# Substitutions in a nanobody modelled against ribose 5-phosphate isomerase

The target is ribose 5-phosphate isomerase from Clostridium.

Target sequence (possibly a single domain): MYNADKYKKIIDIICSIKGIDENELCKILKDKDLKYLLFLFLKKYKCDNLERISRDFFINNKKVVNYNFRKAQEKLLINSQFREIYFEIEKEIEK

Starting nanobody, numbered sequentially along the chain: QVQLVESGGGLVQPGRSLRLSCAASGYTISGSINAWYRQAPGKQRELVASILSPRLINYADSVKGRFTISRDNGKNTVYLQMNSLKPEDTAVYYCNVGARIYWGQGTQVTVSS

The two are predicted to dock like this:
Amino acid sequence: MYNADKYKKIIDIICSIKGIDENELCKILKDKDLKYLLFLFLKKYKCDNLERISRDFFINNKKVVNYNFRKAQEKLLINSQFREIYFEIEKEIEK
Amino acid sequence: QVQLVESGGGLVQPGRSLRLSCAASGYTISGSINAWYRQAPGKQRELVASILSPRLINYADSVKGRFTISRDNGKNTVYLQMNSLKPEDTAVYYCNVGARIYWGQGTQVTVSS
């Protein structure tokens, strides 16, 4: 069901937007929009395994993951600019 | 099969301009994230500029206002216009497409009086 290549691909694409290096993944969490895009795509592609998320982002609580996902969905619904960015990234993931 | 060919580097005096080009073959750059990175001797590679769409462009703080990333989808080419060059811009500049998947071999930019 899950594809390990998808998890890495999502991370790589999001990092590329701001030039975040592989050893600096926590910087994704410091940018609200990147954090929201991360959780949206991790959920979309069923890559939201807590073991991986805790290892890479030091988030050990499923409630934190679910909270950020809900906030990200809210922004996706109300903000057209954020939605445009979401769809551009989705295209890159699907390549 | 994917090839990225960077060009436009060289030795220039401070305050001058250069335009880097990255021609892609075997990969369509439109609708994908394209970027320029640079690496100076003894330093980590850093993002200079990235473009996913005209509305999603990002620049390093050190180059903001001086450098402009653009692309010509018809020529499948990404550009970096570098104005007001400084000695600290000296580095090998790398083209990247496909979100860190495809890299050019790099082009040297040296800014020295």

All structures and changes in binding described here are computational predictions, and none has been checked by experiment.

Candidate 1. G31→L in CDR1 replaces a glycine that grazes target E88, E92 and K95, and R55→Y in CDR2 replaces an arginine that forms a salt bridge with target E84. The pair ranks worse than the starting baseline and is dropped. No reliable binding mode emerges. Losing the salt bridge or crowding position 31 could be responsible.

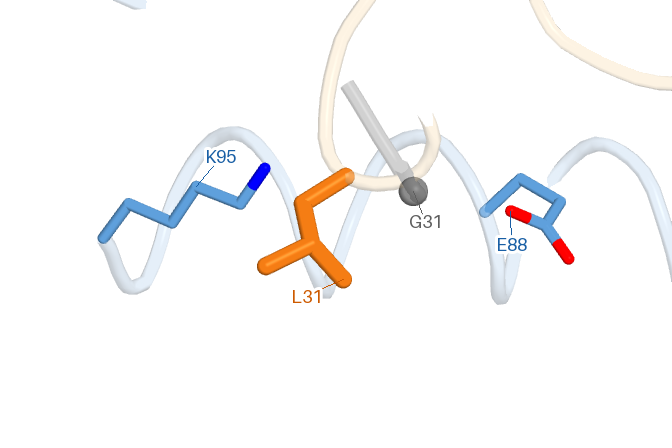
G31→L beside target E88 and K95, with the old side chain gray, the new one orange and target residues blue. The close-ups each come from a single predicted structure, whose polar contacts are dashed; the text counts only contacts that most of the models share.

Candidate 2. L52→I alters a CDR2 leucine resting against target E88 and I89. The substitution is predicted to be neutral, and the baseline stands. Isoleucine keeps E88 and exchanges I89 for I17, apparently trading one hydrophobic contact for a similar one.

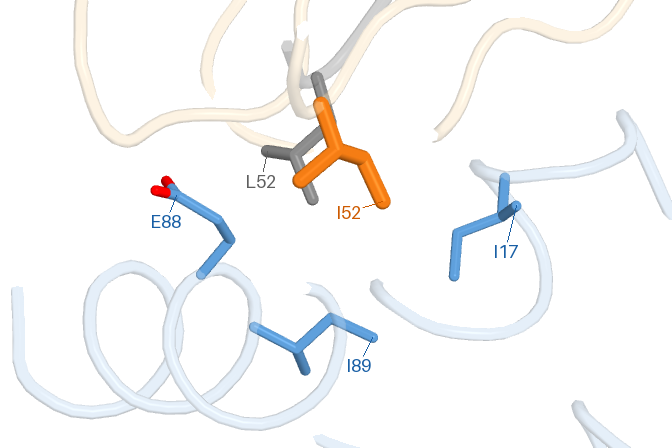
L52→I with target I17, E88 and I89.

Candidate 3. N58→Y changes a CDR2 residue lying against target K18. R100→K changes a CDR3 arginine that pairs with target D12 and hydrogen-bonds to the backbone of I20. Predicted binding is much stronger, and this becomes the baseline. Y58 stays on K18, where its ring may offer a broader surface to the long lysine side chain. K100 keeps the I20 bond but leaves D12 for C15 and S16. Elsewhere, binder Y37, L52 and L56 gain target G19, I17 and E84, respectively, while binder I33 loses S16. The shares of the two substitutions cannot be separated here.

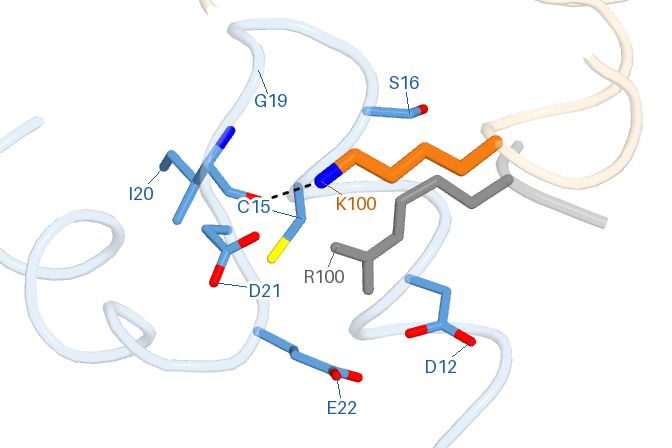
R100→K near target D12, C15, S16 and I20.

Candidate 4. L56→I alters a CDR2 contact with target E84 and I85, Y58→D removes the ring from target K18, and G98→K replaces a CDR3 glycine at the fringe of target E92. The candidate ranks far worse and is discarded. The model cannot place it with confidence. Although aspartate might attract K18 and lysine E92, any such gain seems to be outweighed, perhaps by lost packing.

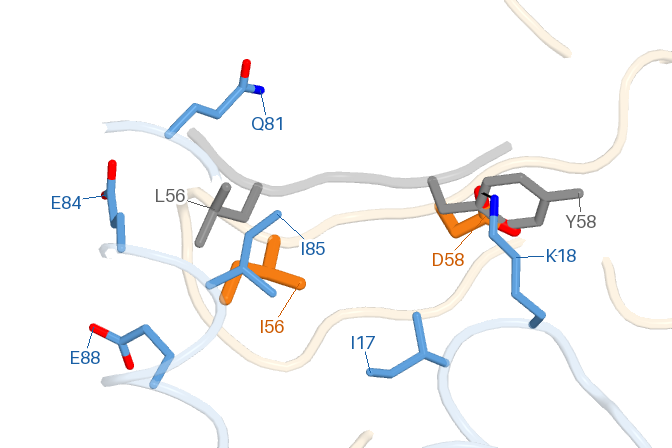
L56→I and Y58→D facing target K18, E84 and I85.

Candidate 5. G31→S changes a residue whose backbone now hydrogen-bonds to target K95, and L56→H replaces the leucine on target E84 and I85. Together they are predicted to stabilize the complex, so both enter the baseline. S31 adds further hydrogen bonding to K95. H56 retains the leucine's contacts, reaches Q81 and hydrogen-bonds to E84. A polar ring plausibly suits this partly charged helix surface, though either substitution could supply the gain.

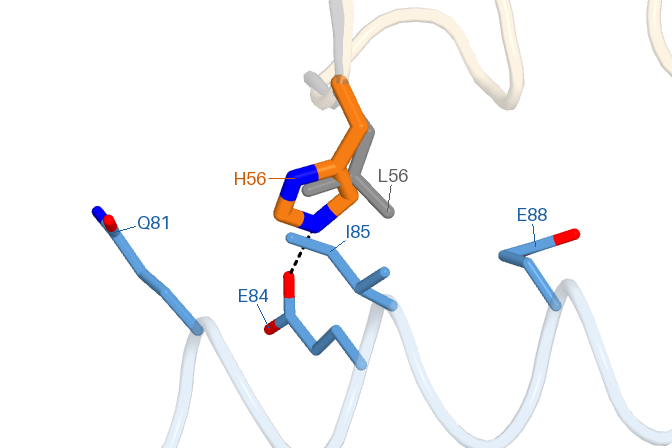
L56→H against target Q81, E84 and I85.

Candidate 6. S31→G removes the serine bonded to target K95, S32→E changes a CDR1 residue with only glancing contact to target E92 and K95, and S50→T alters a CDR2 residue bonded to the backbone of target I17. The combination is expected to reduce affinity and is not kept. T50 preserves its bond and leans on I17. E32 forms a salt bridge with K95 but sits near the negative E92, and G31 all but loses K95. Binder S53 also leaves target E88, and binder K100 leaves C15. Repulsion and lost contacts may outweigh the new bridge.

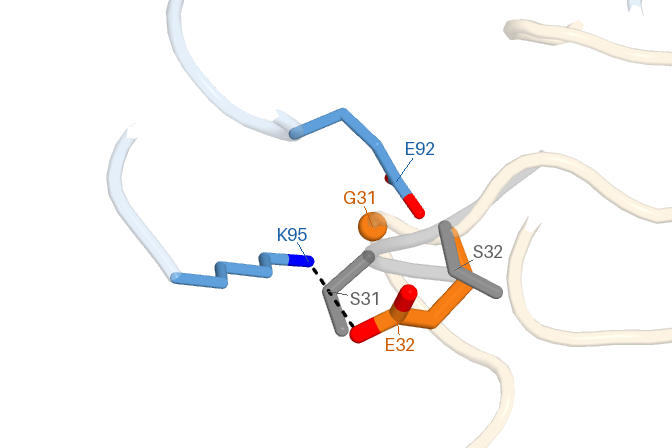
S32→E and S31→G near target E92 and K95.

Candidate 7. S32→E, at the edge of target E92 and K95, is combined with L52→I, at the leucine touching target I17 and E88. Predicted binding is much weaker, leaving the baseline unchanged. I52 keeps the leucine's partners, E32 again pairs with K95 close to E92, and binder S53 loses E88. Since L52→I was neutral earlier, the glutamate is the likelier cause in this background.

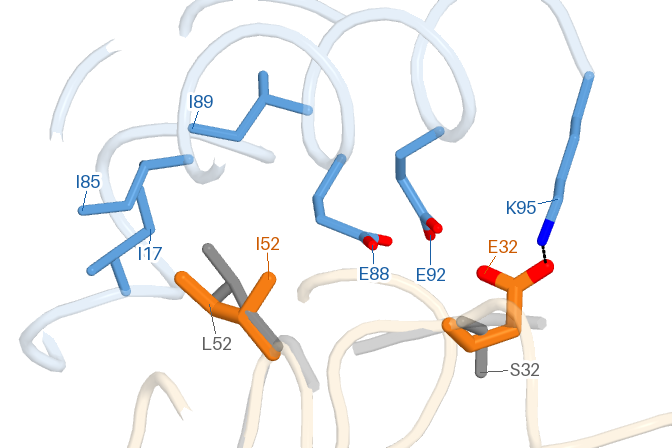
L52→I and S32→E with target I17, E88, E92 and K95.

Candidate 8. I33→L changes a CDR1 residue that only brushes target I13, S16, I17 and E92. It comes with S53→Y, at a CDR2 serine resting on target E88, and G98→R, at the glycine near target E92. The set is predicted to be strongly deleterious and is rejected. L33 gains S16 and a backbone bond to E92, but Y53 hardly reaches E88, and R98 approaches the positive target K9. Binder H56 loses Q81, and binder K100 loses C15 and S16. Repulsion and added bulk may be shifting the loops.

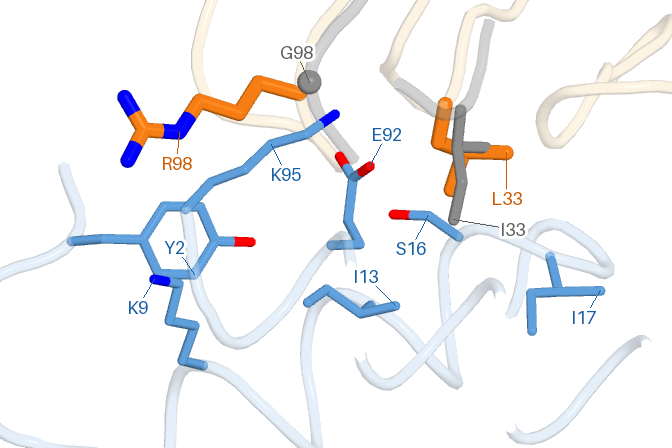
I33→L and G98→R among target K9, S16, I17 and E92.

Candidate 9. K100→R restores arginine where lysine touches target C15 and S16 and bonds to the I20 backbone. This ranks better and becomes the baseline. Arginine has the same partners, and neighboring binder A99 gains target E92, so the contacts explain little of the improvement. The result does suggest that the gain in candidate 3 came from Y58.

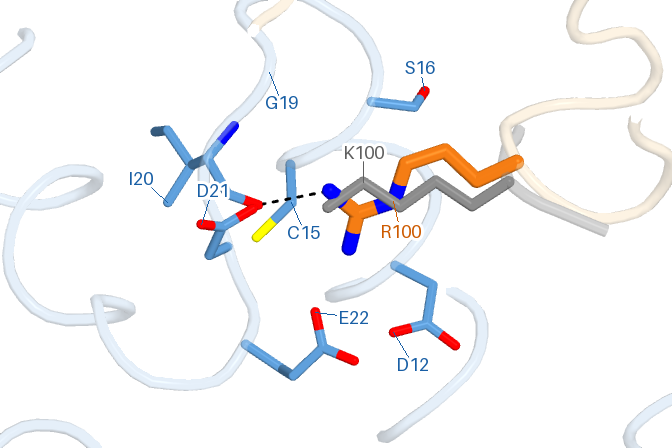
K100→R near target D12, C15, S16 and I20.

Candidate 10. S32→E and I33→V change residues that now hydrogen-bond to target E92, the latter through its backbone, while L52→I again alters the contact with target I17 and E88. The trio is expected to enhance affinity and is carried forward. V33 keeps the backbone bond and settles on S16 and I17, I52 adds I89, and E32 bridges to K95 while still close to E92. The backbones of binder T28 and S30 take over from S31 in bonding to K95. Binder A99 moves from E92 to D12, and R100 leaves S16. The other two substitutions fared badly in candidate 7, so the smaller V33, the restored R100 or both may let CDR1 accommodate the glutamate.

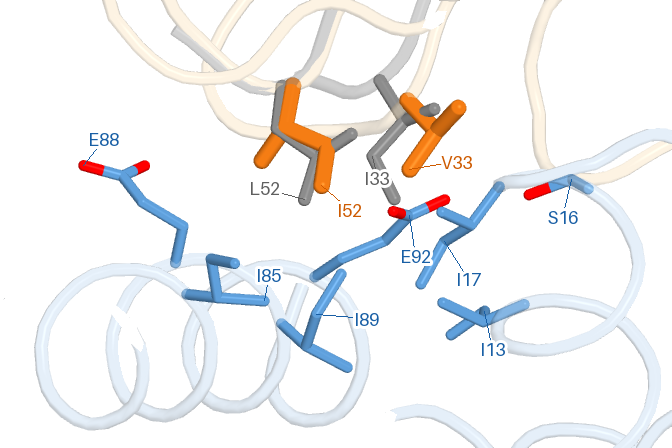
L52→I and I33→V with target S16, I17, E88, I89 and E92.

Candidate 11. S50→D replaces the serine bonded to the backbone of target I17. R100→Q replaces the arginine that, in this baseline, pairs with target D12, touches C15 and bonds to I20. The pair is predicted to destabilize the complex greatly and is set aside. No dependable complex is obtained. Aspartate is a poor hydrogen-bond donor and glutamate's neutral counterpart, glutamine, cannot form a salt bridge, so either change could remove an anchor.

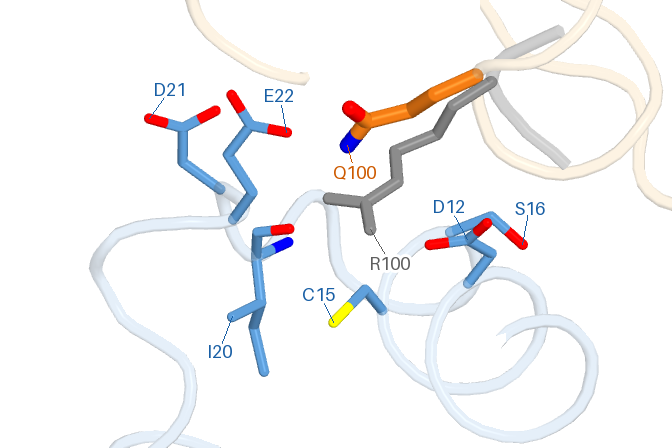
R100→Q, overlaid on the earlier design's pose, near target D12, C15 and I20.

Candidate 12. E32→Y removes the salt bridge to target K95, V33→W enlarges the residue on target S16 and I17, and Y58→E replaces the ring on target K18. This candidate ranks far below the baseline, which is retained. Its placement is uncertain. Tryptophan may be too large for the space valine fills, but the other losses could matter as much.

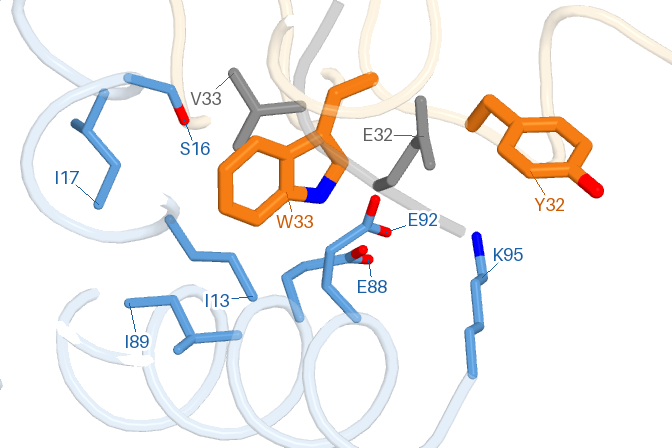
V33→W and E32→Y near target S16, I17, E92 and K95.

Candidate 13. T28→Y changes a CDR1 residue whose backbone bonds to target K95, and Y58→E again replaces the tyrosine on target K18. Affinity is expected to fall sharply, and neither is kept. The model finds no convincing orientation. As in candidates 4 and 12, an acid at 58 accompanies a large loss, hinting that K18 is better met by packing than by opposite charge, although Y28 may contribute.

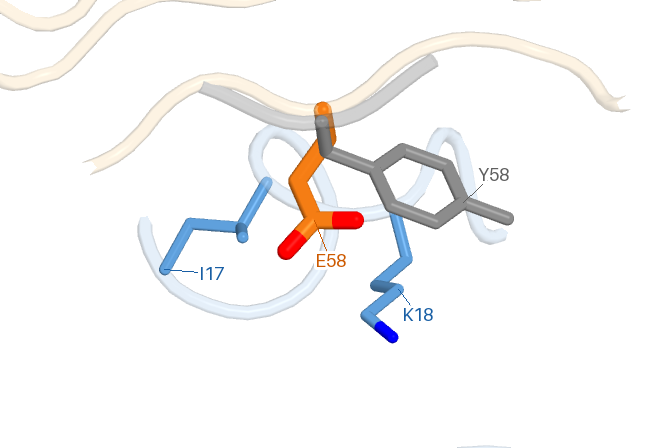
Y58→E beside target I17 and K18.

Candidate 14. E32→R reverses the charge between target E92 and K95, and Y58→N returns the original residue to target K18. The combination is predicted to be highly deleterious, so the baseline holds. No trustworthy structure results. Arginine could attract E92 but repel K95, and asparagine probably gives back the gain of candidate 3.

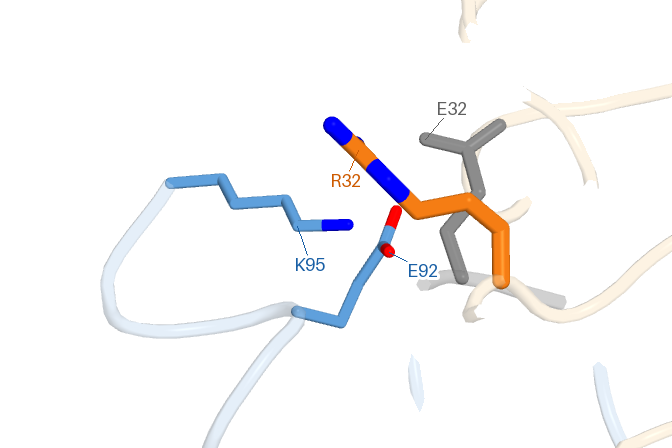
E32→R near target E92 and K95.

Candidate 15. V33→L lengthens the side chain on target S16 and I17, and I101→E replaces a CDR3 isoleucine lying against target Y2. Predicted binding is far weaker, and the pair is dropped. L33 keeps S16 and the E92 backbone bond but loses I17, while E101 finds no lasting partner. Binder T28 and S30 also release K95. Leucine may displace CDR1, and glutamate is probably a poor replacement for a hydrophobic contact.

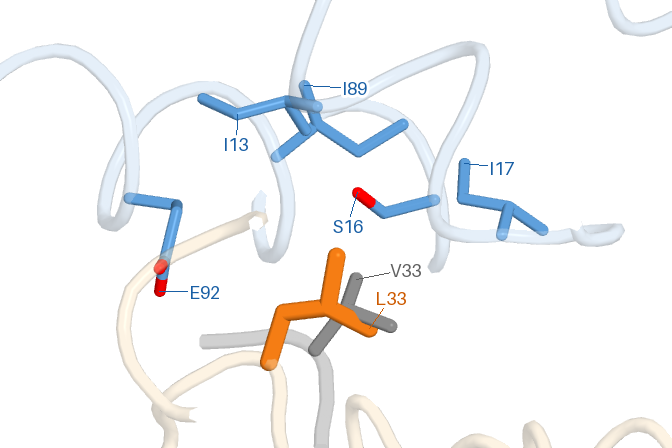
V33→L among target I13, S16, I17 and E92.

Candidate 16. Y27→D replaces a CDR1 tyrosine that scarcely meets target K95. This single substitution ranks far worse and is not adopted. The nanobody can no longer be positioned reliably. So slight a contact does not explain the loss; the ring may instead support the shape of CDR1.

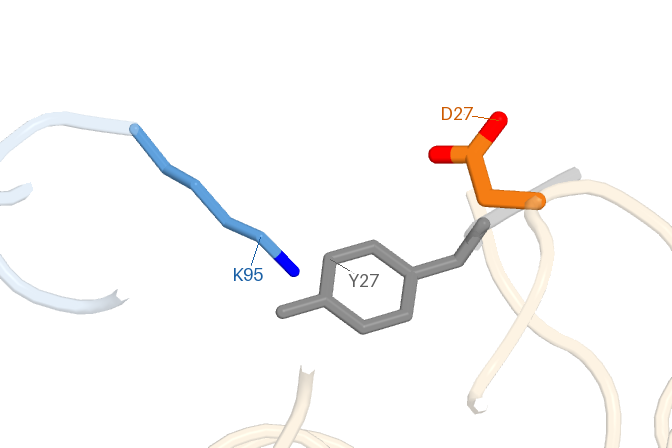
Y27→D near target K95.

The best design is candidate 10, which ranks far better than the start and has a confidently predicted interface. It carries G31→S, S32→E, I33→V, L52→I, L56→H and N58→Y.

Final sequence: QVQLVESGGGLVQPGRSLRLSCAASGYTISSEVNAWYRQAPGKQRELVASIISPRHIYYADSVKGRFTISRDNGKNTVYLQMNSLKPEDTAVYYCNVGARIYWGQGTQVTVSS

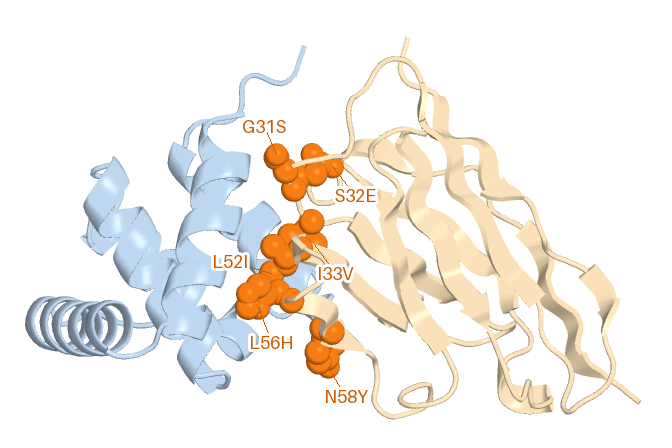
The final complex, with the target pale blue, the nanobody pale orange and side chains that differ from the start as orange spheres.

Around target S16 to G19, the predictions favor close packing: a compact valine at binder 33, leucine or isoleucine at 52, an aromatic ring at 58 against K18, and framework Y37 and L47 against G19. A small hydroxyl side chain at 50 bonds to the I17 backbone. The acidic target residues suit arginine at binder 100 for D12, and arginine at 55 with histidine at 56 for E84. Target K95 is held by the CDR1 backbone and by E32, a glutamate favored only alongside V33 and R100. Binder I101 provides a hydrophobic contact with target Y2.

The predictions argue most directly against replacing binder Y27 with aspartate. They also disfavor acids at 50, 58 and 101, leucine or tryptophan at 33, and long basic side chains at 98, although each of these was tested only together with other substitutions.